The target is a fimbrial protein from Providencia.

Target sequence: MNGEIVDTACAIDIGSRDQTINMGVLPTSYIREVGKGPIKEFNIKLVDCRWEKYSKDNNEWNSLEVTFDGPSEGNFFTLSGEAKGVQLALHDISGYSITPGKPLPALGITPGTMMLKYQMQLVTNYHPIKSGNYQTLLRFKVDYY

Starting binder sequence: DEAVEAALAGWSKEEVDSPNREPYLMSVELTVTPNDDGSLSPTIRLLLRPLTPEEIERIRERARRQ

Modelled complex:
Amino acid sequence: MNGEIVDTACAIDIGSRDQTINMGVLPTSYIREVGKGPIKEFNIKLVDCRWEKYSKDNNEWNSLEVTFDGPSEGNFFTLSGEAKGVQLALHDISGYSITPGKPLPALGITPGTMMLKYQMQLVTNYHPIKSGNYQTLLRFKVDYY
Amino acid sequence: DEAVEAALAGWSKEEVDSPNREPYLMSVELTVTPNDDGSLSPTIRLLLRPLTPEEIERIRERARRQ
């Protein structure tokens, strides 16, 4: 059914929908045996944010919840590619680990523009990382309240 | 695409039919490039796209089958 009326407080900015993050340099002593790479930030910009439509009272907060889910082992998302055990750890900027499938704590909506700030870190388990390509598909969801 | 179908398997009909939710696929593409000194330079490309109407219908059809 494609006639559904969508009532969401914000939209994801087009610039956030295709972004490239430099993950630093992985020296042999840091990740080649197994380990963690540098922590890098990435952001998702929300635009056109507004108060919840049924409540235009200036004393009312509207909130959103973000969920990341996908192929994983524990709290690490798994990438498939040139070596086994290449994984991605995600954290929000407040220090919460992003658990696959678990909604992050709700954020109050600020009218206009909001930045969702996250951290990512490459993790290797089982095998050292190899040059080449790796990929995964995650489910990303924003729930508005 | 088998990878897309596996990713979509994690959505419920209720999640995709809710007007207050926006489901997306997030493609994470890691490229690991060797440097001259033996170190590695990884780069991640993130691509977010909303589910297509066809993908939503596949989730609905799967729910009806179960």

Every structure and binding outcome described here comes from computation rather than experiment.

If the binder takes on M26→L, its engagement with the target will likely be preserved. On the binder's first strand, leucine keeps methionine's backbone hydrogen bond to target L138 and its packing against F68 and L138, but no longer reaches F140. The parent sequence, meaning the best design so far, stays as it is.

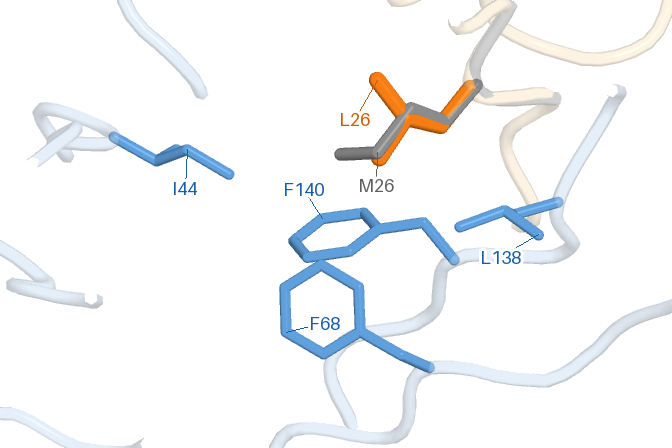
M26→L beside target F68, L138 and F140, with the old side chain gray, the new one orange and target residues blue. In every panel, a dashed line is a polar contact in that particular model; the text follows the consensus of the predictions, so the two can differ.

There is reason to expect that D17→N/R21→E makes binding neither stronger nor weaker. Binder position 17, in the second helix, has no lasting target contact. On the first strand, R21 forms a salt bridge with target D143 but lies near the positive K141. Glutamate touches both and moves the like-charge pairing to D143, plausibly exchanging one repulsion for another. Neither edit is kept.

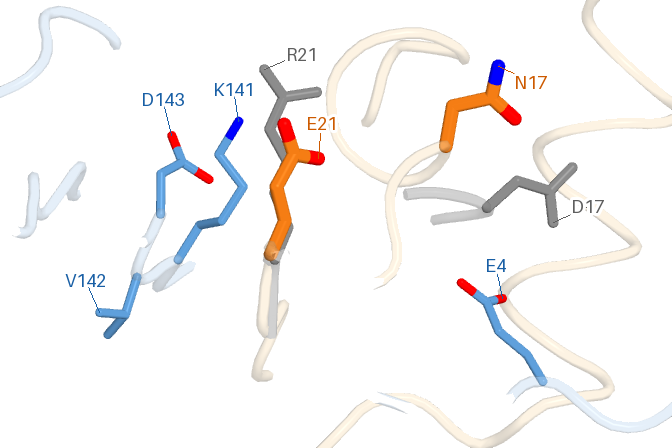
D17→N/R21→E, with target K141, V142 and D143.

Assuming the binder acquires L48→Q, the complex is predicted to be about as stable as before. This second-strand residue gives up contact with target I44, still rests against R17 and F140, and hydrogen-bonds to the backbone of N43. The polar gain may offset the lost hydrophobic contact. Leucine stays.

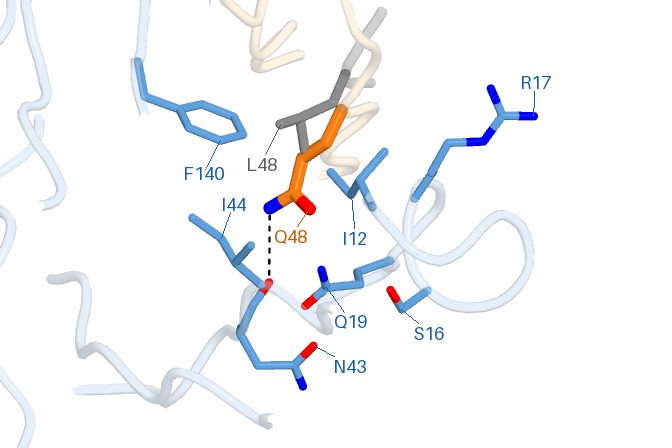
L48→Q among target R17, N43, I44 and F140.

With L46→R, the binder's engagement will likely be preserved. Leucine, on the second strand, lies against target I21, F42 and M120. Arginine keeps only F42 of these, but hydrogen-bonds to Q19 and the backbone of S16, R17 and N43. Its long side chain apparently finds enough polar partners to compensate, and the parent sequence is unchanged.

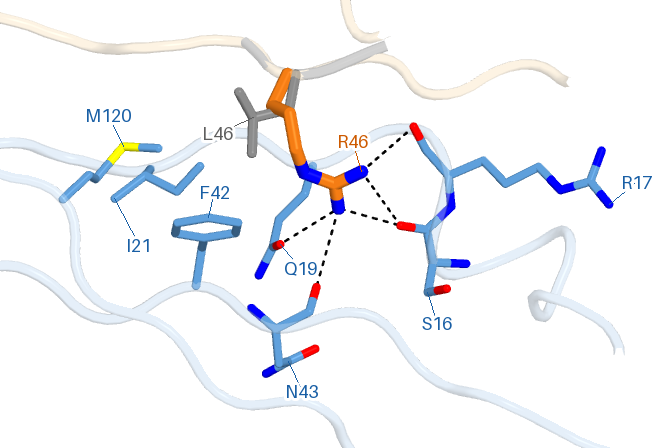
L46→R with target S16, R17, Q19, I21, F42, N43 and M120.

A3→M/W11→Y can be expected to make binding stronger. In the binder's first helix, A3 only grazes target L137, whereas methionine extends across Q135, T136 and L137. In the following loop, tyrosine retains tryptophan's packing against target R139 and K141 and adds a hydrogen bond to the F140 backbone. Either the added coverage or the new bond could be responsible. This mutant becomes the parent sequence.

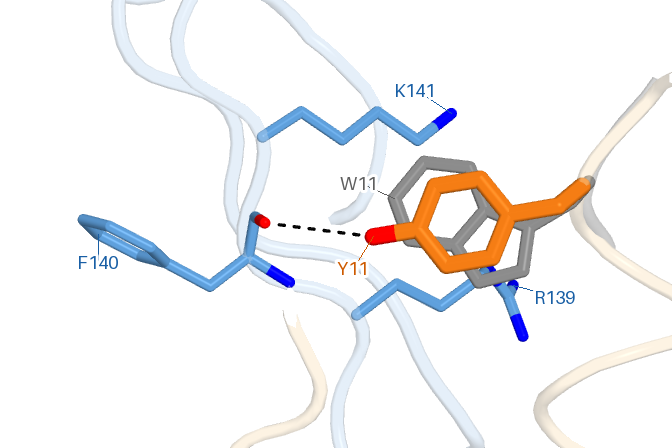
W11→Y beside target R139, F140 and K141.

Assuming this new parent acquires M26→L, the modelled complex will be about as stable as before. Methionine here touches target F68 and F140, while leucine touches F68 and L138. Both hydrophobic side chains seem to serve this patch similarly, and methionine is retained.

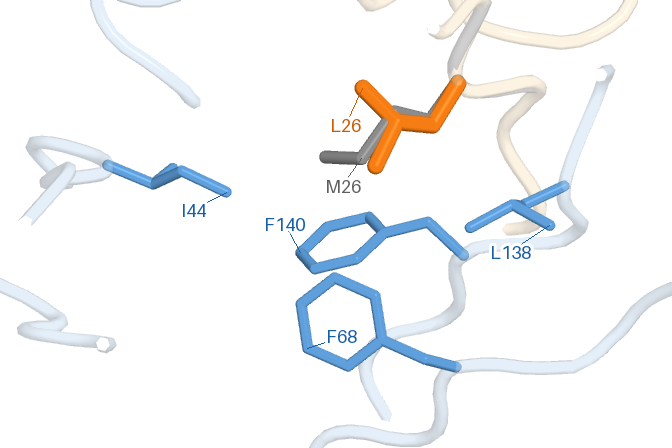
M26→L in the new parent sequence, with target F68, L138 and F140.

If the binder takes on Y11→E/P23→Q, its engagement will likely be severely impaired. Glutamate hardly reaches target R139 and K141, despite their complementary charge, and the hydrogen bond to F140 disappears. On the first strand, Q23 gains a hydrogen bond to target R139 where proline made little contact. Loss of the aromatic ring is a plausible cause, though replacing a rigid proline may also matter. The mutant is discarded.

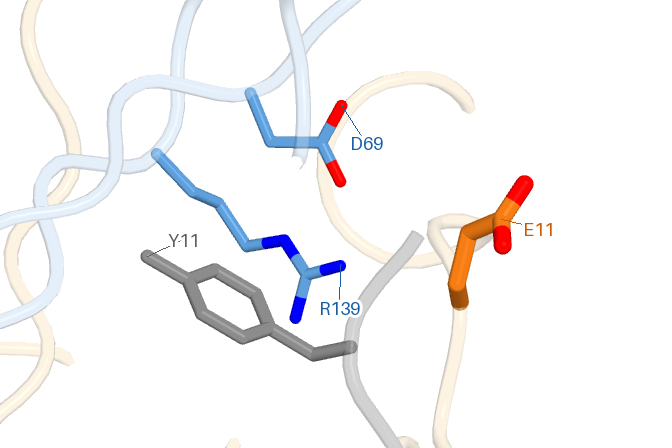
Y11→E with target D69 and R139, the old binder laid onto the new pose.

The expectation for S27→N is binding that is neither stronger nor weaker. Serine, on the first strand, only brushes target T136 and L137. Asparagine lies against Q135 and L137 and hydrogen-bonds to Q135. The contacts do not explain why this brings no predicted gain, and serine stays.

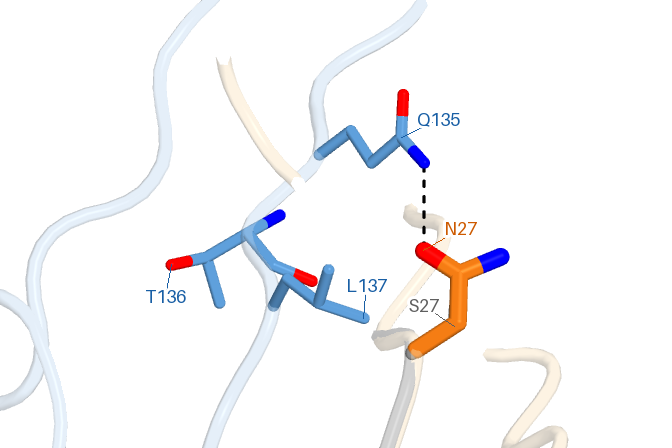
S27→N alongside target Q135, T136 and L137.

Should the binder acquire L48→M, the complex is predicted to remain about as stable. Methionine keeps the backbone bond to target R17 and the packing against I44 and F140, but loses leucine's side-chain contacts with I12 and R17. As with glutamine, an exact leucine fit appears unnecessary. The edit is not adopted.

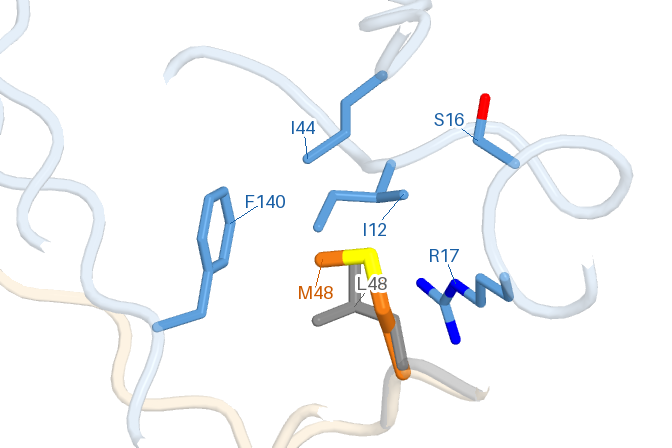
L48→M among target I12, R17, I44 and F140.

If the binder takes on V28→I/L47→F, its engagement will likely be preserved. On the first strand, isoleucine meets target T136 and L138 just as valine does. On the second, phenylalanine replaces leucine against target D18. The larger side chains find no new partners, and the parent sequence stands.

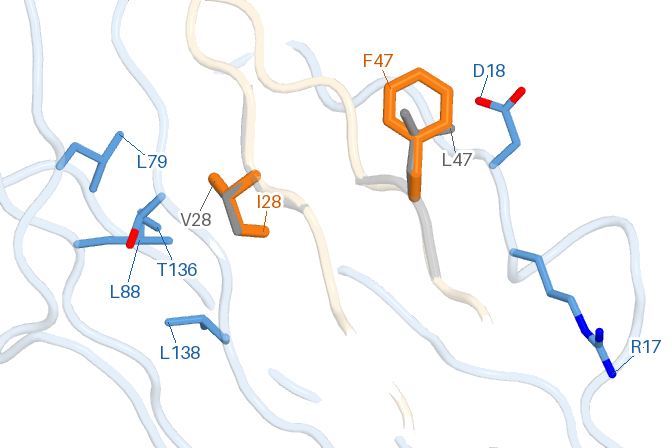
V28→I/L47→F with target D18, T136 and L138.

There is reason to expect that A6→N/Y11→H makes binding weaker. Binder position 6, in the first helix, only skims target R139 with either residue. Histidine at 11 still lies against R139 but loses the K141 contact and the hydrogen bond to F140. The shorter ring is the likelier cause, although the edits are not separated. Both are dropped.

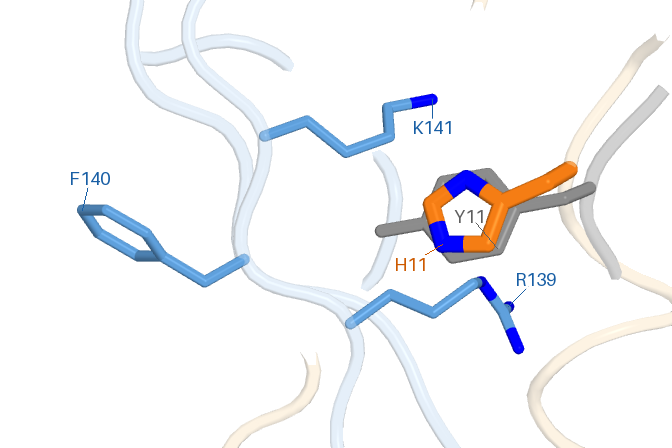
Y11→H beside target R139, F140 and K141.

Assuming the binder acquires A7→Y/L48→R, the predicted complex will be much less stable. In the first helix, the small A7 sits against target L137. Tyrosine meets L138 and R139 instead, while binder V4 loses L137 and binder Y11 loses K141 and its bond to F140, suggesting that the bulk displaces this region. Arginine at 48 trades all of leucine's packing for hydrogen bonds to target Q19 and the S16 and N43 backbone, abandoning even the F140 contact that glutamine and methionine keep. Either edit could be costly, and neither is retained.

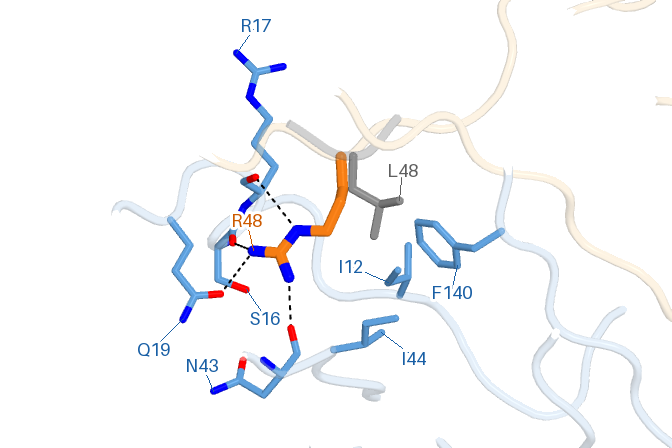
L48→R with target I12, S16, Q19, N43, I44 and F140.

With E29→K/I44→V, engagement will likely be preserved. Binder position 29, on the first strand, makes only glancing contact with target Y134 and Q135, which may be why its charge can be reversed. On the second strand, valine keeps isoleucine's backbone bond to target I21 and its packing against M23 and M120. The parent sequence carries on.

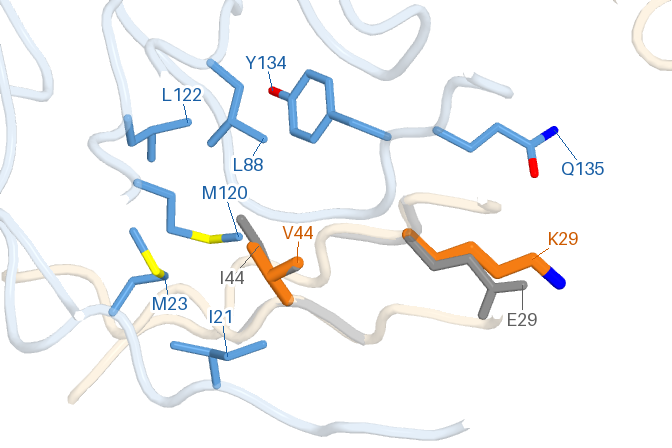
E29→K/I44→V with target I21, M23, M120, Y134 and Q135.

L30→R can be expected to make binding much weaker. Leucine, on the first strand, nestles among target L79, L122 and Y134. Arginine keeps the backbone bond and contact with Y134 but loses both leucines. Nearby, binder V28 loses target L138, and binder T31 loses its hydrogen bond to target N133. Unlike arginine at 46, this one gains no hydrogen bonds, so its charge probably goes uncompensated in a hydrophobic pocket. The edit is rejected.

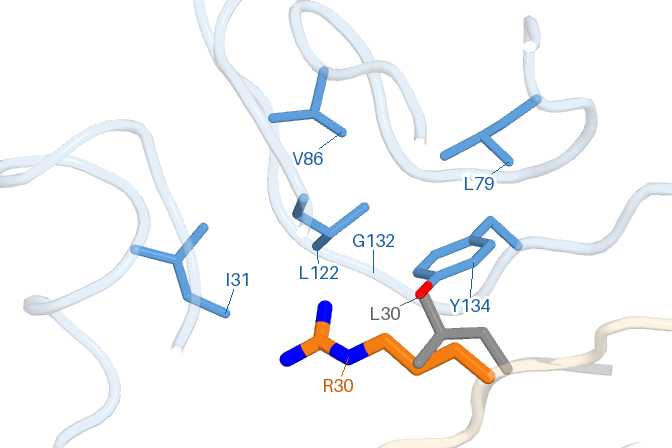
L30→R with target L79, V86, L122 and Y134.

Should the binder acquire L25→I/I44→V, the modelled complex will be about as stable as before. Isoleucine on the first strand touches target L137 as leucine does, and valine again maintains contact with target M23 and M120. These conservative exchanges leave the contact pattern intact and are not carried forward.

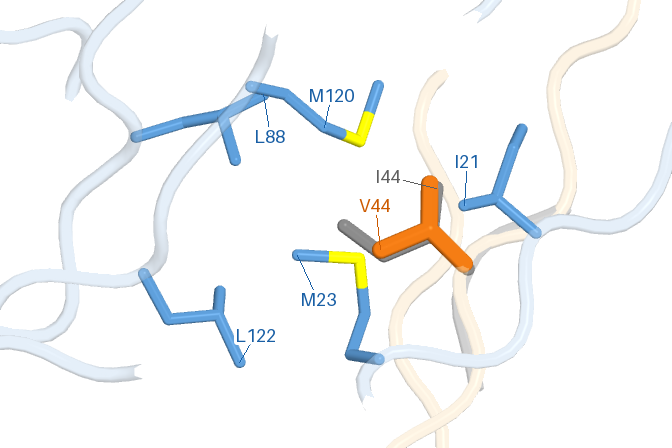
I44→V among target I21, M23 and M120.

If the binder takes on E15→D, its engagement will likely be enhanced. Both acids, in the second helix, form a salt bridge with target K141. Binder N20 gains packing against target Y144, while binder R21 loses its packing against D143 and approaches the like-charged K141. The shorter aspartate may hold the bridge in a better geometry, though the contacts alone do not establish why it helps. This mutant becomes the parent sequence.

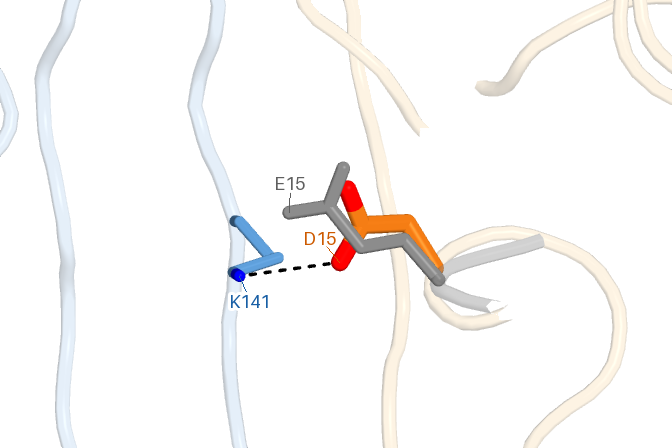
E15→D beside target K141.

There is reason to expect that E22→R/M26→L makes binding neither stronger nor weaker. On the first strand, arginine loses glutamate's hydrogen bond to target Y144 but still lies against that ring and keeps the backbone bond to V142, which may matter more than charge here. Leucine at 26 again exchanges target F140 for L138. Neither edit is kept.

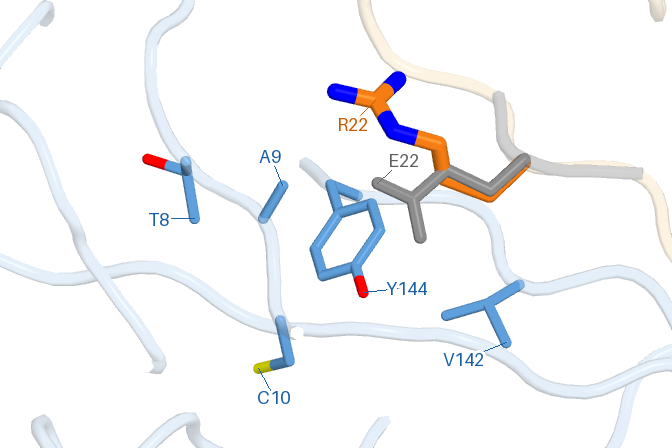
E22→R with target T8, V142 and Y144.

Assuming the binder acquires V28→M/R45→T, the complex is predicted to be about as stable as before. Methionine keeps the backbone bond to target T136 but loses valine's packing against T136 and L138. On the second strand, threonine gives up arginine's salt bridge with target D18. The small predicted effect suggests that these side-chain contacts are dispensable, and the parent sequence is retained.

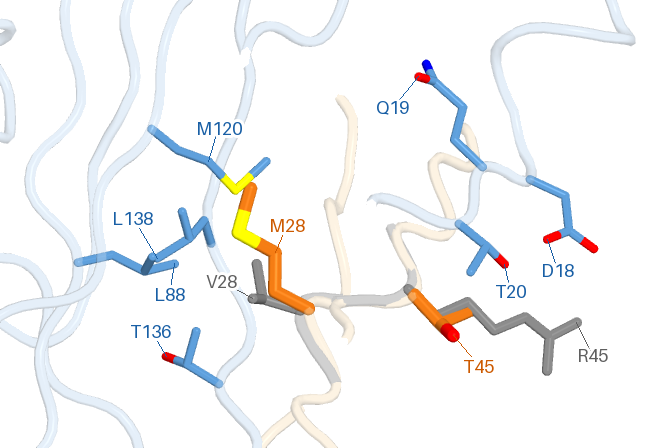
V28→M/R45→T with target D18, T136 and L138.

The best design overall carries A3→M/W11→Y/E15→D. It is predicted to bind much more strongly than the starting binder, through a confidently modelled interface.

Final binder sequence: DEMVEAALAGYSKEDVDSPNREPYLMSVELTVTPNDDGSLSPTIRLLLRPLTPEEIERIRERARRQ

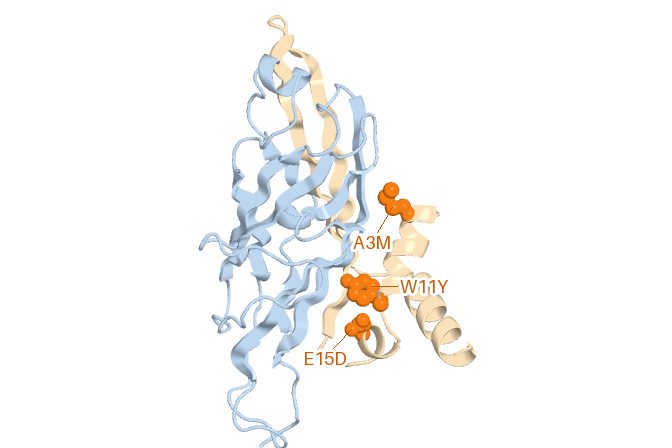
The final complex, with the target pale blue, the binder pale orange and side chains that differ from the start as orange spheres.

The predictions favor a binder whose two strands pair through backbone hydrogen bonds with the target, one along G132 to Y144 and the other along R17 to L26. Hydrophobic side chains at binder positions 24, 26, 28, 30, 32, 42, 44, 46 and 48 line this interface. The clearest preference is at 30, where leucine fits against target L79, L122 and Y134 and arginine should be avoided. Positions 26, 28 and 44 accept other aliphatic residues, while arginine at 46 and glutamine at 48, which both find backbone partners, are tolerated without predicted gain.

Beside the strands, the models favor methionine at binder position 3 over target Q135 to L137, together with tyrosine at 11 against R139 and K141, and aspartate at 15 to pair with K141. They argue for keeping alanine at 7 and for avoiding glutamate or histidine at 11, a bulky ring at 7 and arginine at 48, although each of these was tried only alongside another edit. Charge at binder positions 21, 22, 29 and 45 appears to matter much less.